# Mutating a nanobody against a Coprinopsis DUF6593 protein

## The starting design

The starting design was a 112-residue nanobody (VHH), modelled against a DUF6593 domain-containing protein from Coprinopsis. All structures and effects described here were computed, and none was measured.

Target sequence: MADSSNSNLRYLILTPDNPCNTTITDQETGEKVYTVKTEHPDHSYTKVTRVSDGELIASWQWREIRSDLLTLGKAPPVSSSGWLRKSKIPFVHSVYFDDDQKREYTWKGNAPGETLELYTKGKKNPIAQFKKQFRYTDRKQTPPQEVNIPAKLTLDPRAFEIQDLVVISFLLLEKERRIRDASASLMADSLAVPDFNGDYGSGRQPRK

Starting nanobody: EVQLVESGGGLVQAGGSLRLSCVASGILVEDNVIAWYRQPPGNERDWVATIADDQTFYADSVKGRFTVSRDNAKNTLYLQMNSLEPEDTATYYCWDSDNNIWGQGTLVTVSS

Here is the predicted structure of the unmutated complex.
């Protein structure tokens, strides 16, 4: 992401920091842009609704050992791995998807401990970047104050052009990598609960 | 290498039935999300049906007339087409959405 932090960037805030159960708001306007909910009729289903028109823009059925069953808009269901395609090169964690005009985008930073960044051909800097929620104590205040920097997805104009697809691909990928990086069954159970904030050091983890 | 080979197409009278087969190699049909599509003459490819695990999904235009099934031992999907109409005339393809692989297609012609 270019470091010009102001002019043409859009900031989408996840509250809570949980890609499976969150409300995504525009930081500048305060308006809700998407709702993301995971429901449990027979299987876990995540649904992404665009708030402006109430449209269900994507949904996916969680599957244990196979890629999720993804529905984009009103399209027929497909395997999520067919849309979000992983690099086959060992230790390269890039993930690719195409937009409606067949232009390819690349998520990088999918390795453990890294931050997701989206790239497109011909651009040096990322067009979108995700930063997890971060909390710290500001000890220069009296009394010391807890500061919470919310989880944020930052988009430049190129990413904004395809914002729905950026958000959908991000949510799918971030869910998958949190489950992979932590402990598959424990993180999956935690992310499915609406109150979980995505932080393994807090929230509603199963008891040990 | 993943390959899909369709067969079973042909000429049939309206009201008749056909069963199409899609034989897979390089994948297990039970593990992947696989679909049937059709391309009517001079038109774009239309979705027909999808099978994933034990779930099946159908386009509105074929619900109640077409049934997708699979035989895991033969690594084969089937499309049973009943009550065929001239509008069902098309080349039928199977498609593996996990790998984005299409078969070569099998032509179905429904005469009035």
């Amino acid at each position: 992401m270019a470091d010009s932090s102001n002019s043409n960037l859009r900031y989408l805030i996840l509250t809570p920091d949980n890609p499976c159960n969150t409300t995504i708001t525009d930081q500048e306007t305060g308006e809700k842009v998407y709702t993301v909910k995971t429901e449990h009729p027979d299987h876990s289903y995540t649904k992404v609704t665009r708030v402006s028109d109430g449209e269900l823009i994507a949904s996916w059925q969680w599957r244990e050992i196979r890629s999720d069953l993804l529905t984009l808009g009103k399209a027929p269901p497909v395997s999520s791995s067919g849309w979000l395609r992983k690099s086959k090169i060992p230790f390269v964690h890039s993930v690719y998807f195409d937009d409606d005009q067949k232009r390819e985008y690349t998520w990088k930073g999918n390795a453990p401990g890294e931050t997701l960044e989206l790239y497109t051909k011909g651009k040096k800097n990322p067009i979108a970047q995700f930063k997890k929620q971060f909390r710290y104590t500001d000890r220069k205040q009296t009394p010391p104050q807890e500061v919470n920097i919310p989880a944020k997805l930052t988009l430049d104009p190129r990413a904004f052009e395809i914002q729905d697809l950026v958000v959908i691909s991000f949510l799918l990928l971030e869910k998958e990598r949190r489950i992979r990086d932590a402990s598959a069954s424990l993180m999956a159970d935690s992310l499915a609960v609406p109150d979980f904030n995505g932080d393994y050091g807090s929230g509603r983890q199963p008891r040990k | 290498e993943v390959q899909l080979v369709e067969s079973g197409g042909g000429l049939v009278q309206a009201g008749g039935s056909l069963r199409l087969s899609c034989v897979a190699s390089g994948i297990l049909v039970e593990d992947n999300v696989i679909a049937w599509y059709r391309q009517p003459p001079g038109n774009e490819r239309d979705w027909v049906a999808t099978i994933a695990d034990d779930q099946t999904f159908y386009a509105d235009s074929v619900k109640g007339r077409f049934t997708v099934s699979r035989d895991n031992a033969k690594n084969t999907l089937y499309l049973q087409m009943n009550s065929l109409e001239p509008e069902d005339t098309a080349t039928y393809y199977c498609w593996d959405s996990d790998n984005n692989i299409w078969g070569q297609g099998t032509l179905v012609t429904v005469s009035s």

Numbering runs sequentially along each chain and follows no antibody scheme.

The nanobody sat on a largely nonpolar patch formed by the target's strand residue L69 and the loop running from P76 to S79. V33 of CDR1 rested against L69, V78 and S79, and framework residue W47 against P76. In CDR2, T50 met P77, A52 met L69, and F57 touched both. In CDR3, W95 and S97 lay against V78, while S97 hydrogen-bonded to the backbone of S79 and D98 both touched and hydrogen-bonded to that serine.

Beside this patch was a polar region. The binder's D31 formed a salt bridge and a backbone hydrogen bond with the target's R66, D53 paired with the target's R63 and R66, and Q55 hydrogen-bonded to the target's Q61.

Each mutant was made from, and compared with, the best design so far, called the current lead. Mutations always refer to the binder.

## D31E

Compared with the starting design, D31E produced about the same predicted binding. In CDR1, the aspartate had held the target's R66 through a salt bridge and a backbone hydrogen bond, whereas the longer glutamate merely lay against it. Losing these polar contacts cost little, which suggested that the interface did not depend on them. The mutation was not kept.

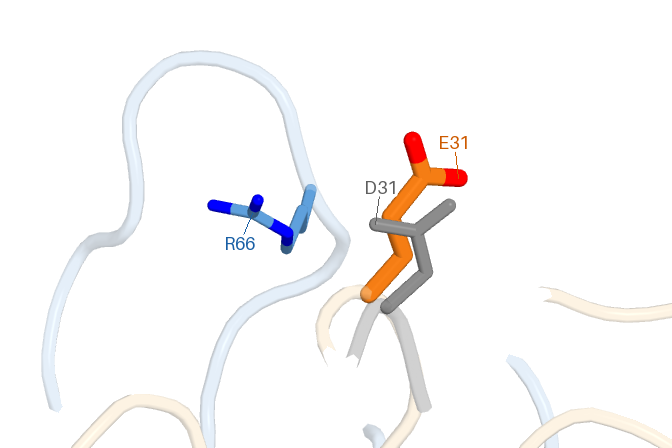
D31E beside the target's R66, with the old side chain in gray, the new one in orange and the target in blue. Each close-up shows one of several predicted models, with close polar atoms joined by dashes; the text follows the consensus of the predictions, so the two can differ.

## D53P

The predicted effect of D53P was much weaker binding. The CDR2 aspartate had formed salt bridges with the target's R63 and R66, and the mutant could not be placed reliably on the target. Proline removes the charge and also restricts the backbone, so either lost pairing or a distorted loop could have been responsible. D53 stayed.

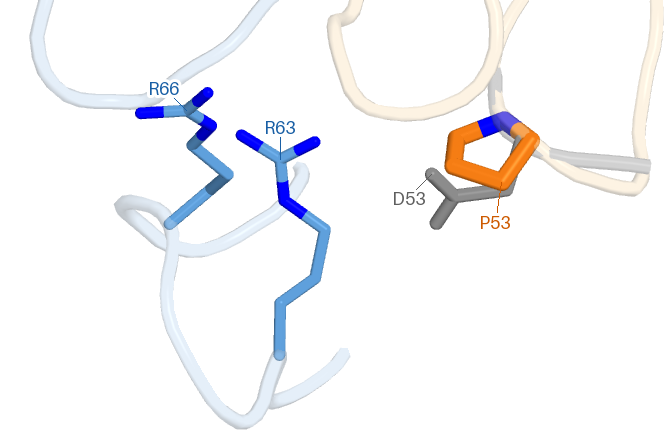
D53P with the target's R63 and R66.

## T50E

In a word, the prediction for T50E was worse, and by a wide margin. The CDR2 threonine had rested on the target's P77, but with glutamate no convincing complex emerged. A longer, charged side chain was probably a poor match for a proline ring, which offers nothing to compensate a carboxylate for the water it loses. The current lead was unchanged.

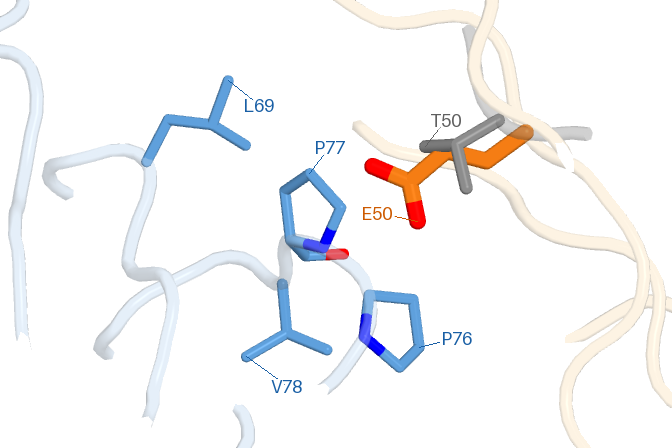
T50E near the target's L69, P76, P77 and V78.

## A52L

For A52L, the computed verdict was far worse. Alanine's methyl group in CDR2 had sat against the target's L69, and the leucine mutant had no dependable binding geometry. Leucine suits a nonpolar neighbour chemically, so the likelier difficulty was a lack of room. Alanine was retained.

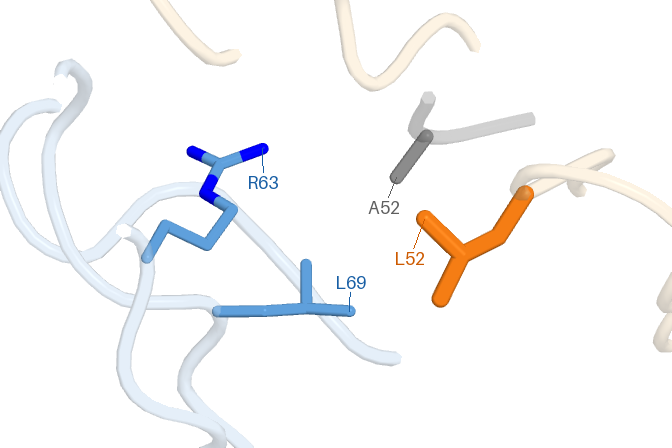
A52L with the target's R63 and L69.

## S97D

Incorporating S97D was predicted to reduce affinity sharply. The CDR3 serine had touched the target's V78 and hydrogen-bonded to the backbone of S79, while the mutant's placement was uncertain. Aspartate is larger than serine and lacks its hydroxyl, and it may not have fitted so close to the target's main chain. The mutation was dropped.

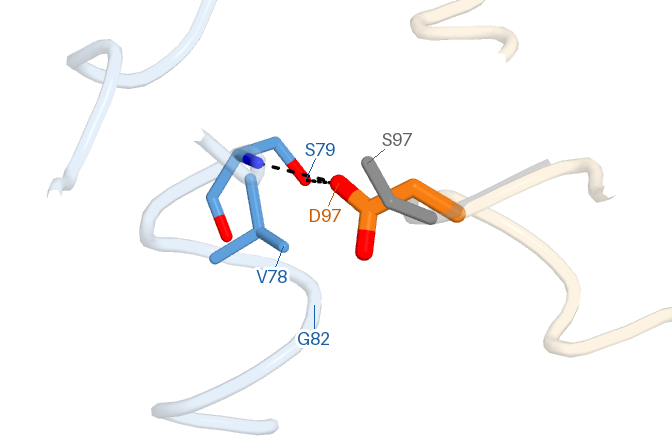
S97D near the target's V78, S79 and G82.

## Q55D

Introducing Q55D brought a decline in predicted binding. The CDR2 glutamine had hydrogen-bonded to the target's Q61, which the shorter aspartate only grazed. The binder's D31 gained a backbone hydrogen bond to the target's R63, but this evidently did not compensate. Glutamine's reach, and an amide able to donate as well as accept, probably suited Q61 better, and Q55 remained.

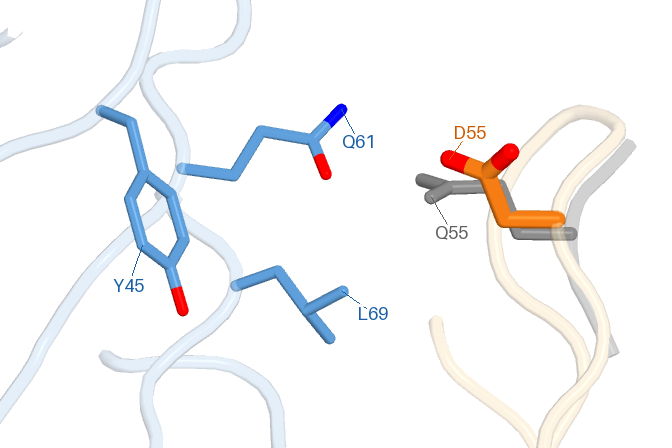
Q55D with the target's Y45, Q61 and L69.

## S97R

Relative to the current lead, S97R produced much looser binding in the prediction. Where serine had fitted against the target's V78 and the S79 backbone, arginine left the nanobody without a well-defined position. Since side chains of opposite charge had both fared badly here, size seemed a better explanation than the sign of the charge. Serine stayed.

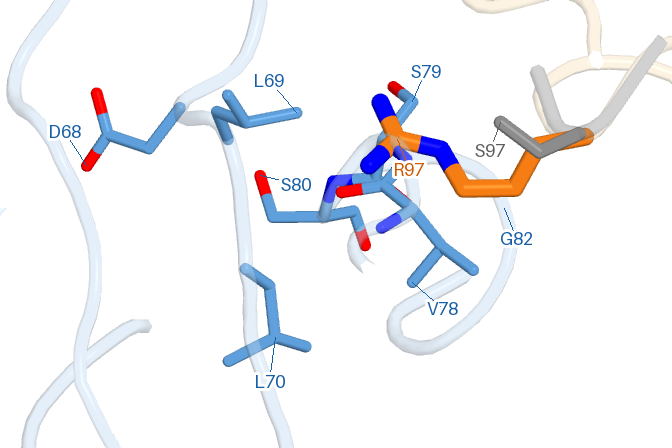
S97R laid onto the earlier design's pose, near target residues including L69, V78, S79 and G82.

## E30G

With E30G, binding was expected to become neither stronger nor weaker. This CDR1 position only brushed the target's R66, whether it held glutamate or glycine. The acidic side chain apparently contributed little, despite having an arginine in the vicinity. The mutation was not carried forward.

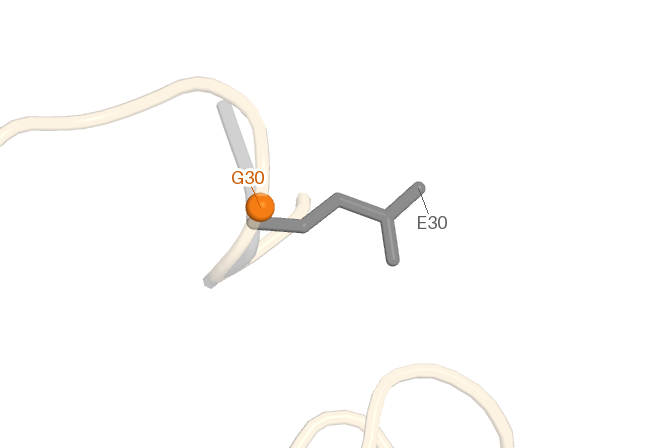
E30G, with no target residue close enough to be drawn.

## L28D

The computed effect of L28D could be summed up as neutral. Neither the leucine nor the aspartate made a persistent contact with the target. This part of CDR1 probably lay far enough from the interface to tolerate a switch from nonpolar to charged. The current lead kept L28.

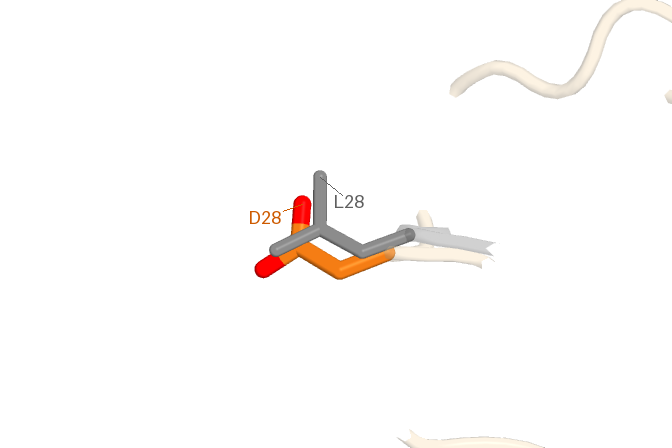
L28D, with no target residue within drawing range.

## T50V

For T50V, the prediction was no real difference. Threonine had rested on the target's P77, and valine made only glancing contact with P76 and P77. The two side chains have nearly the same shape, so the hydroxyl appeared dispensable. Taken with T50E, this suggested that the position suited a compact, uncharged residue. T50 was left in place.

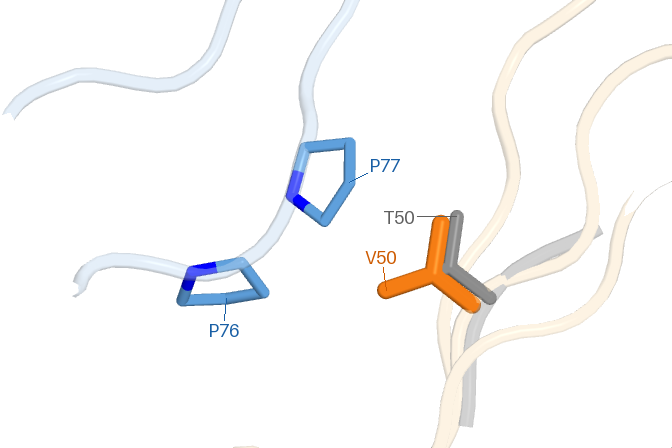
T50V with the target's P76 and P77.

## F57W

Incorporating F57W was predicted to boost affinity. Like the phenylalanine before it, the CDR2 tryptophan lay against the target's L69 and P77. The partners were the same, but the broader indole ring may have covered them more fully, and aromatic faces generally stack well on proline. This mutant became the current lead.

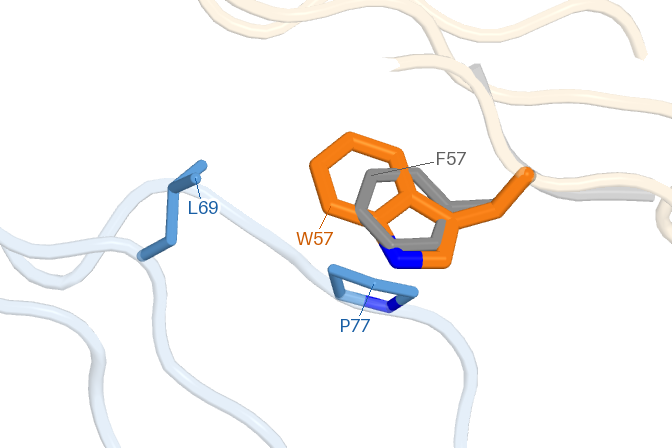
F57W with the target's L69 and P77.

## I34M

Adding I34M to the F57W design gave a further improvement in modelled binding. Neither isoleucine nor methionine at this CDR1 position touched the target consistently, so the contacts did not explain the gain. An indirect effect on the loop carrying the binder's V33 was possible but unproven. The current lead now carried F57W and I34M.

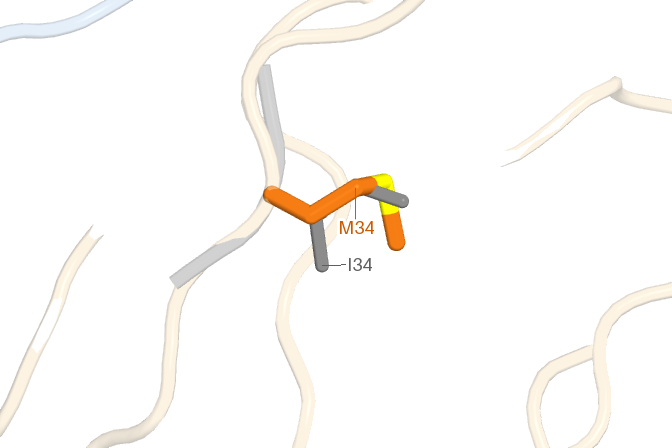
I34M, with no target residue near enough to be shown.

## S97N

Against the new current lead, S97N produced far looser predicted binding. Asparagine preserved serine's contact with the target's V78 and its hydrogen bond to the S79 backbone. However, the binder's W95 no longer lay against V78, and D98 stopped nestling against S79. The larger side chain seemed to keep its own contacts by displacing its neighbours, and it was not adopted.

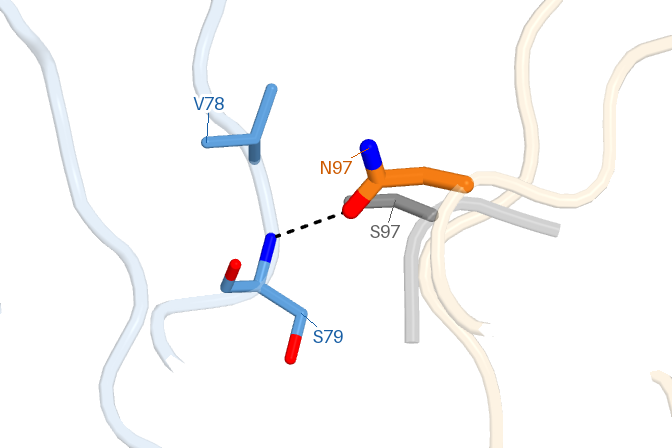
S97N with the target's V78 and S79.

## A52E

The expected effect of A52E was substantially weaker binding. Glutamate kept alanine's contact with the target's L69 and added a salt bridge to R63. The binder's D98 also paired with R63, while D53 lost its own bridge to that arginine. The new ion pairs thus came with no overall benefit. As with leucine, the simplest inference was that the site had little room beyond a methyl group, and A52 stayed.

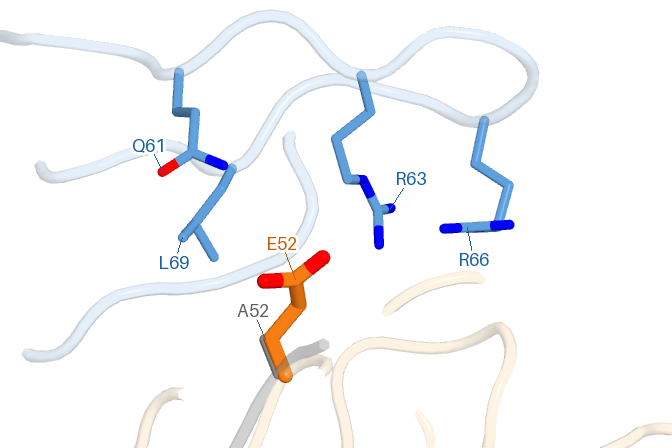
A52E among the target's Q61, R63, R66 and L69.

## S97Y

Put briefly, the prediction for S97Y was much worse. Serine's contacts with the target's V78 and the S79 backbone gave way to a complex that could not be modelled with confidence. Tyrosine also has a hydroxyl, but carries it beyond a bulky ring, probably too far out to do the same job. The mutation was discarded.

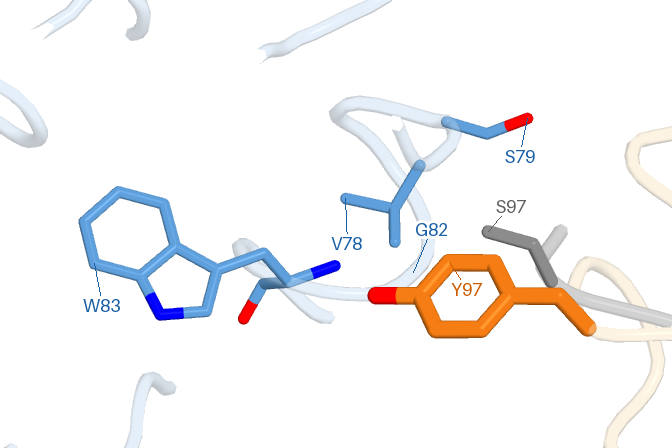
S97Y near the target's V78, S79, G82 and W83.

## D31R

For D31R, the computed verdict was better. In the current lead, the aspartate had lain against the target's R66, with a salt bridge and a backbone hydrogen bond to it. Arginine instead made a backbone hydrogen bond to the target's R63 and brought its positive charge close to R66.

That proximity would ordinarily be unfavorable. The bond to R63 may have helped, although a similar bond had not rescued Q55D, so the contacts offered only a partial explanation. The result agreed with D31E in suggesting that the original salt bridge was dispensable. D31R joined F57W and I34M in the current lead.

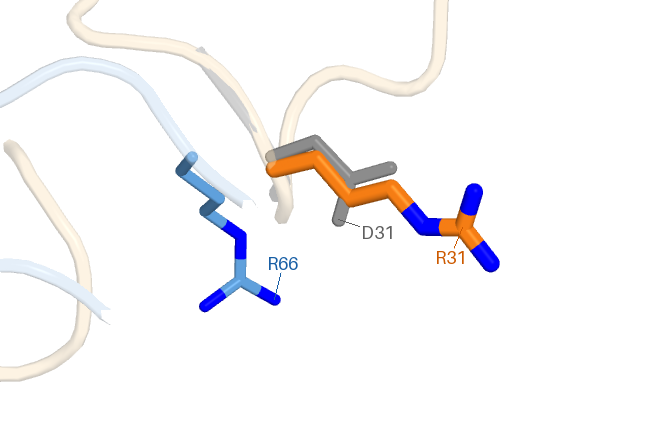
D31R beside the target's R66.

## S97K

Incorporating S97K was expected to reduce affinity greatly. In the current lead, serine still hydrogen-bonded to the backbone of the target's S79, but the lysine mutant yielded no trustworthy arrangement. Lysine can donate hydrogen bonds, yet its long chain probably needed more space than the site allowed. Serine was retained.

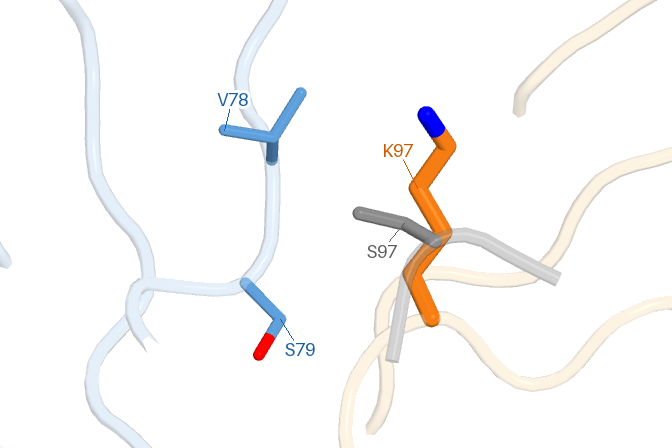
S97K with the target's V78 and S79.

## V33G

Introducing V33G led to a steep decline in predicted binding. The CDR1 valine had touched the target's L69, V78 and S79, and without it the nanobody had no reliably modelled position. Glycine probably left a gap in the nonpolar contact and may also have loosened the loop. V33 remained.

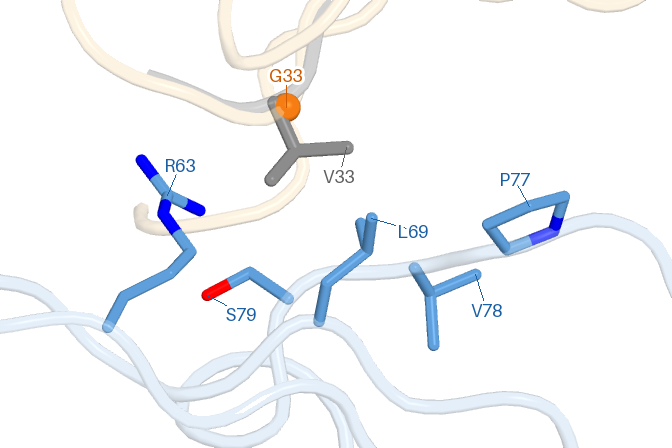
V33G laid onto the earlier design's pose, with the target's R63, L69, P77, V78 and S79.

## The resulting design

The best design overall carried D31R, I34M and F57W. It was predicted to bind far better than the starting nanobody, and its interface was modelled with confidence.

Final nanobody: EVQLVESGGGLVQAGGSLRLSCVASGILVERNVMAWYRQPPGNERDWVATIADDQTWYADSVKGRFTVSRDNAKNTLYLQMNSLEPEDTATYYCWDSDNNIWGQGTLVTVSS

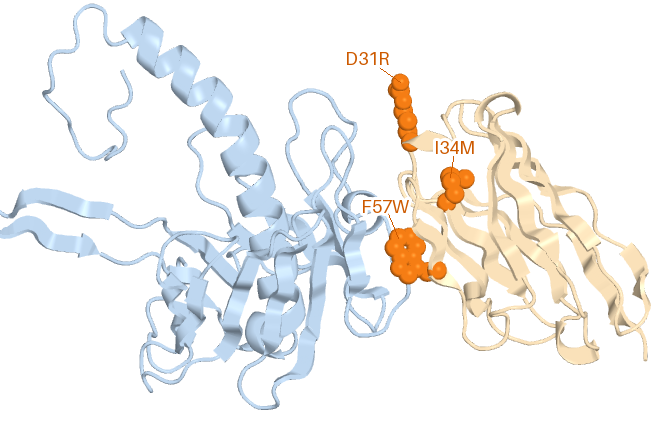
The whole final complex, with the target in pale blue, the binder in pale orange and the side chains that differ from the start as orange spheres.

## What this target wants from a binder

The predictions favored close nonpolar coverage of the target's L69 and P76 to V78, with a branched valine at binder position 33 and a broad tryptophan at 57. The binder's W47, W95 and D98 also contacted the P76 to S79 loop, although their importance was not tested.

At the polar edge, the predictions favored keeping D53 opposite the target's R63 and R66, and Q55 within reach of Q61. They preferred arginine at binder position 31, despite the nearby positive charge, and methionine at 34, for reasons the contacts left unresolved. Positions 28 and 30 tolerated the changes tried.

Elsewhere the models favored small side chains: alanine at 52, threonine or valine at 50, and serine at 97, where every larger replacement tested was far worse. The changes they counselled against were added bulk or charge at these sites, glycine at 33, proline at 53 and a short acid at 55.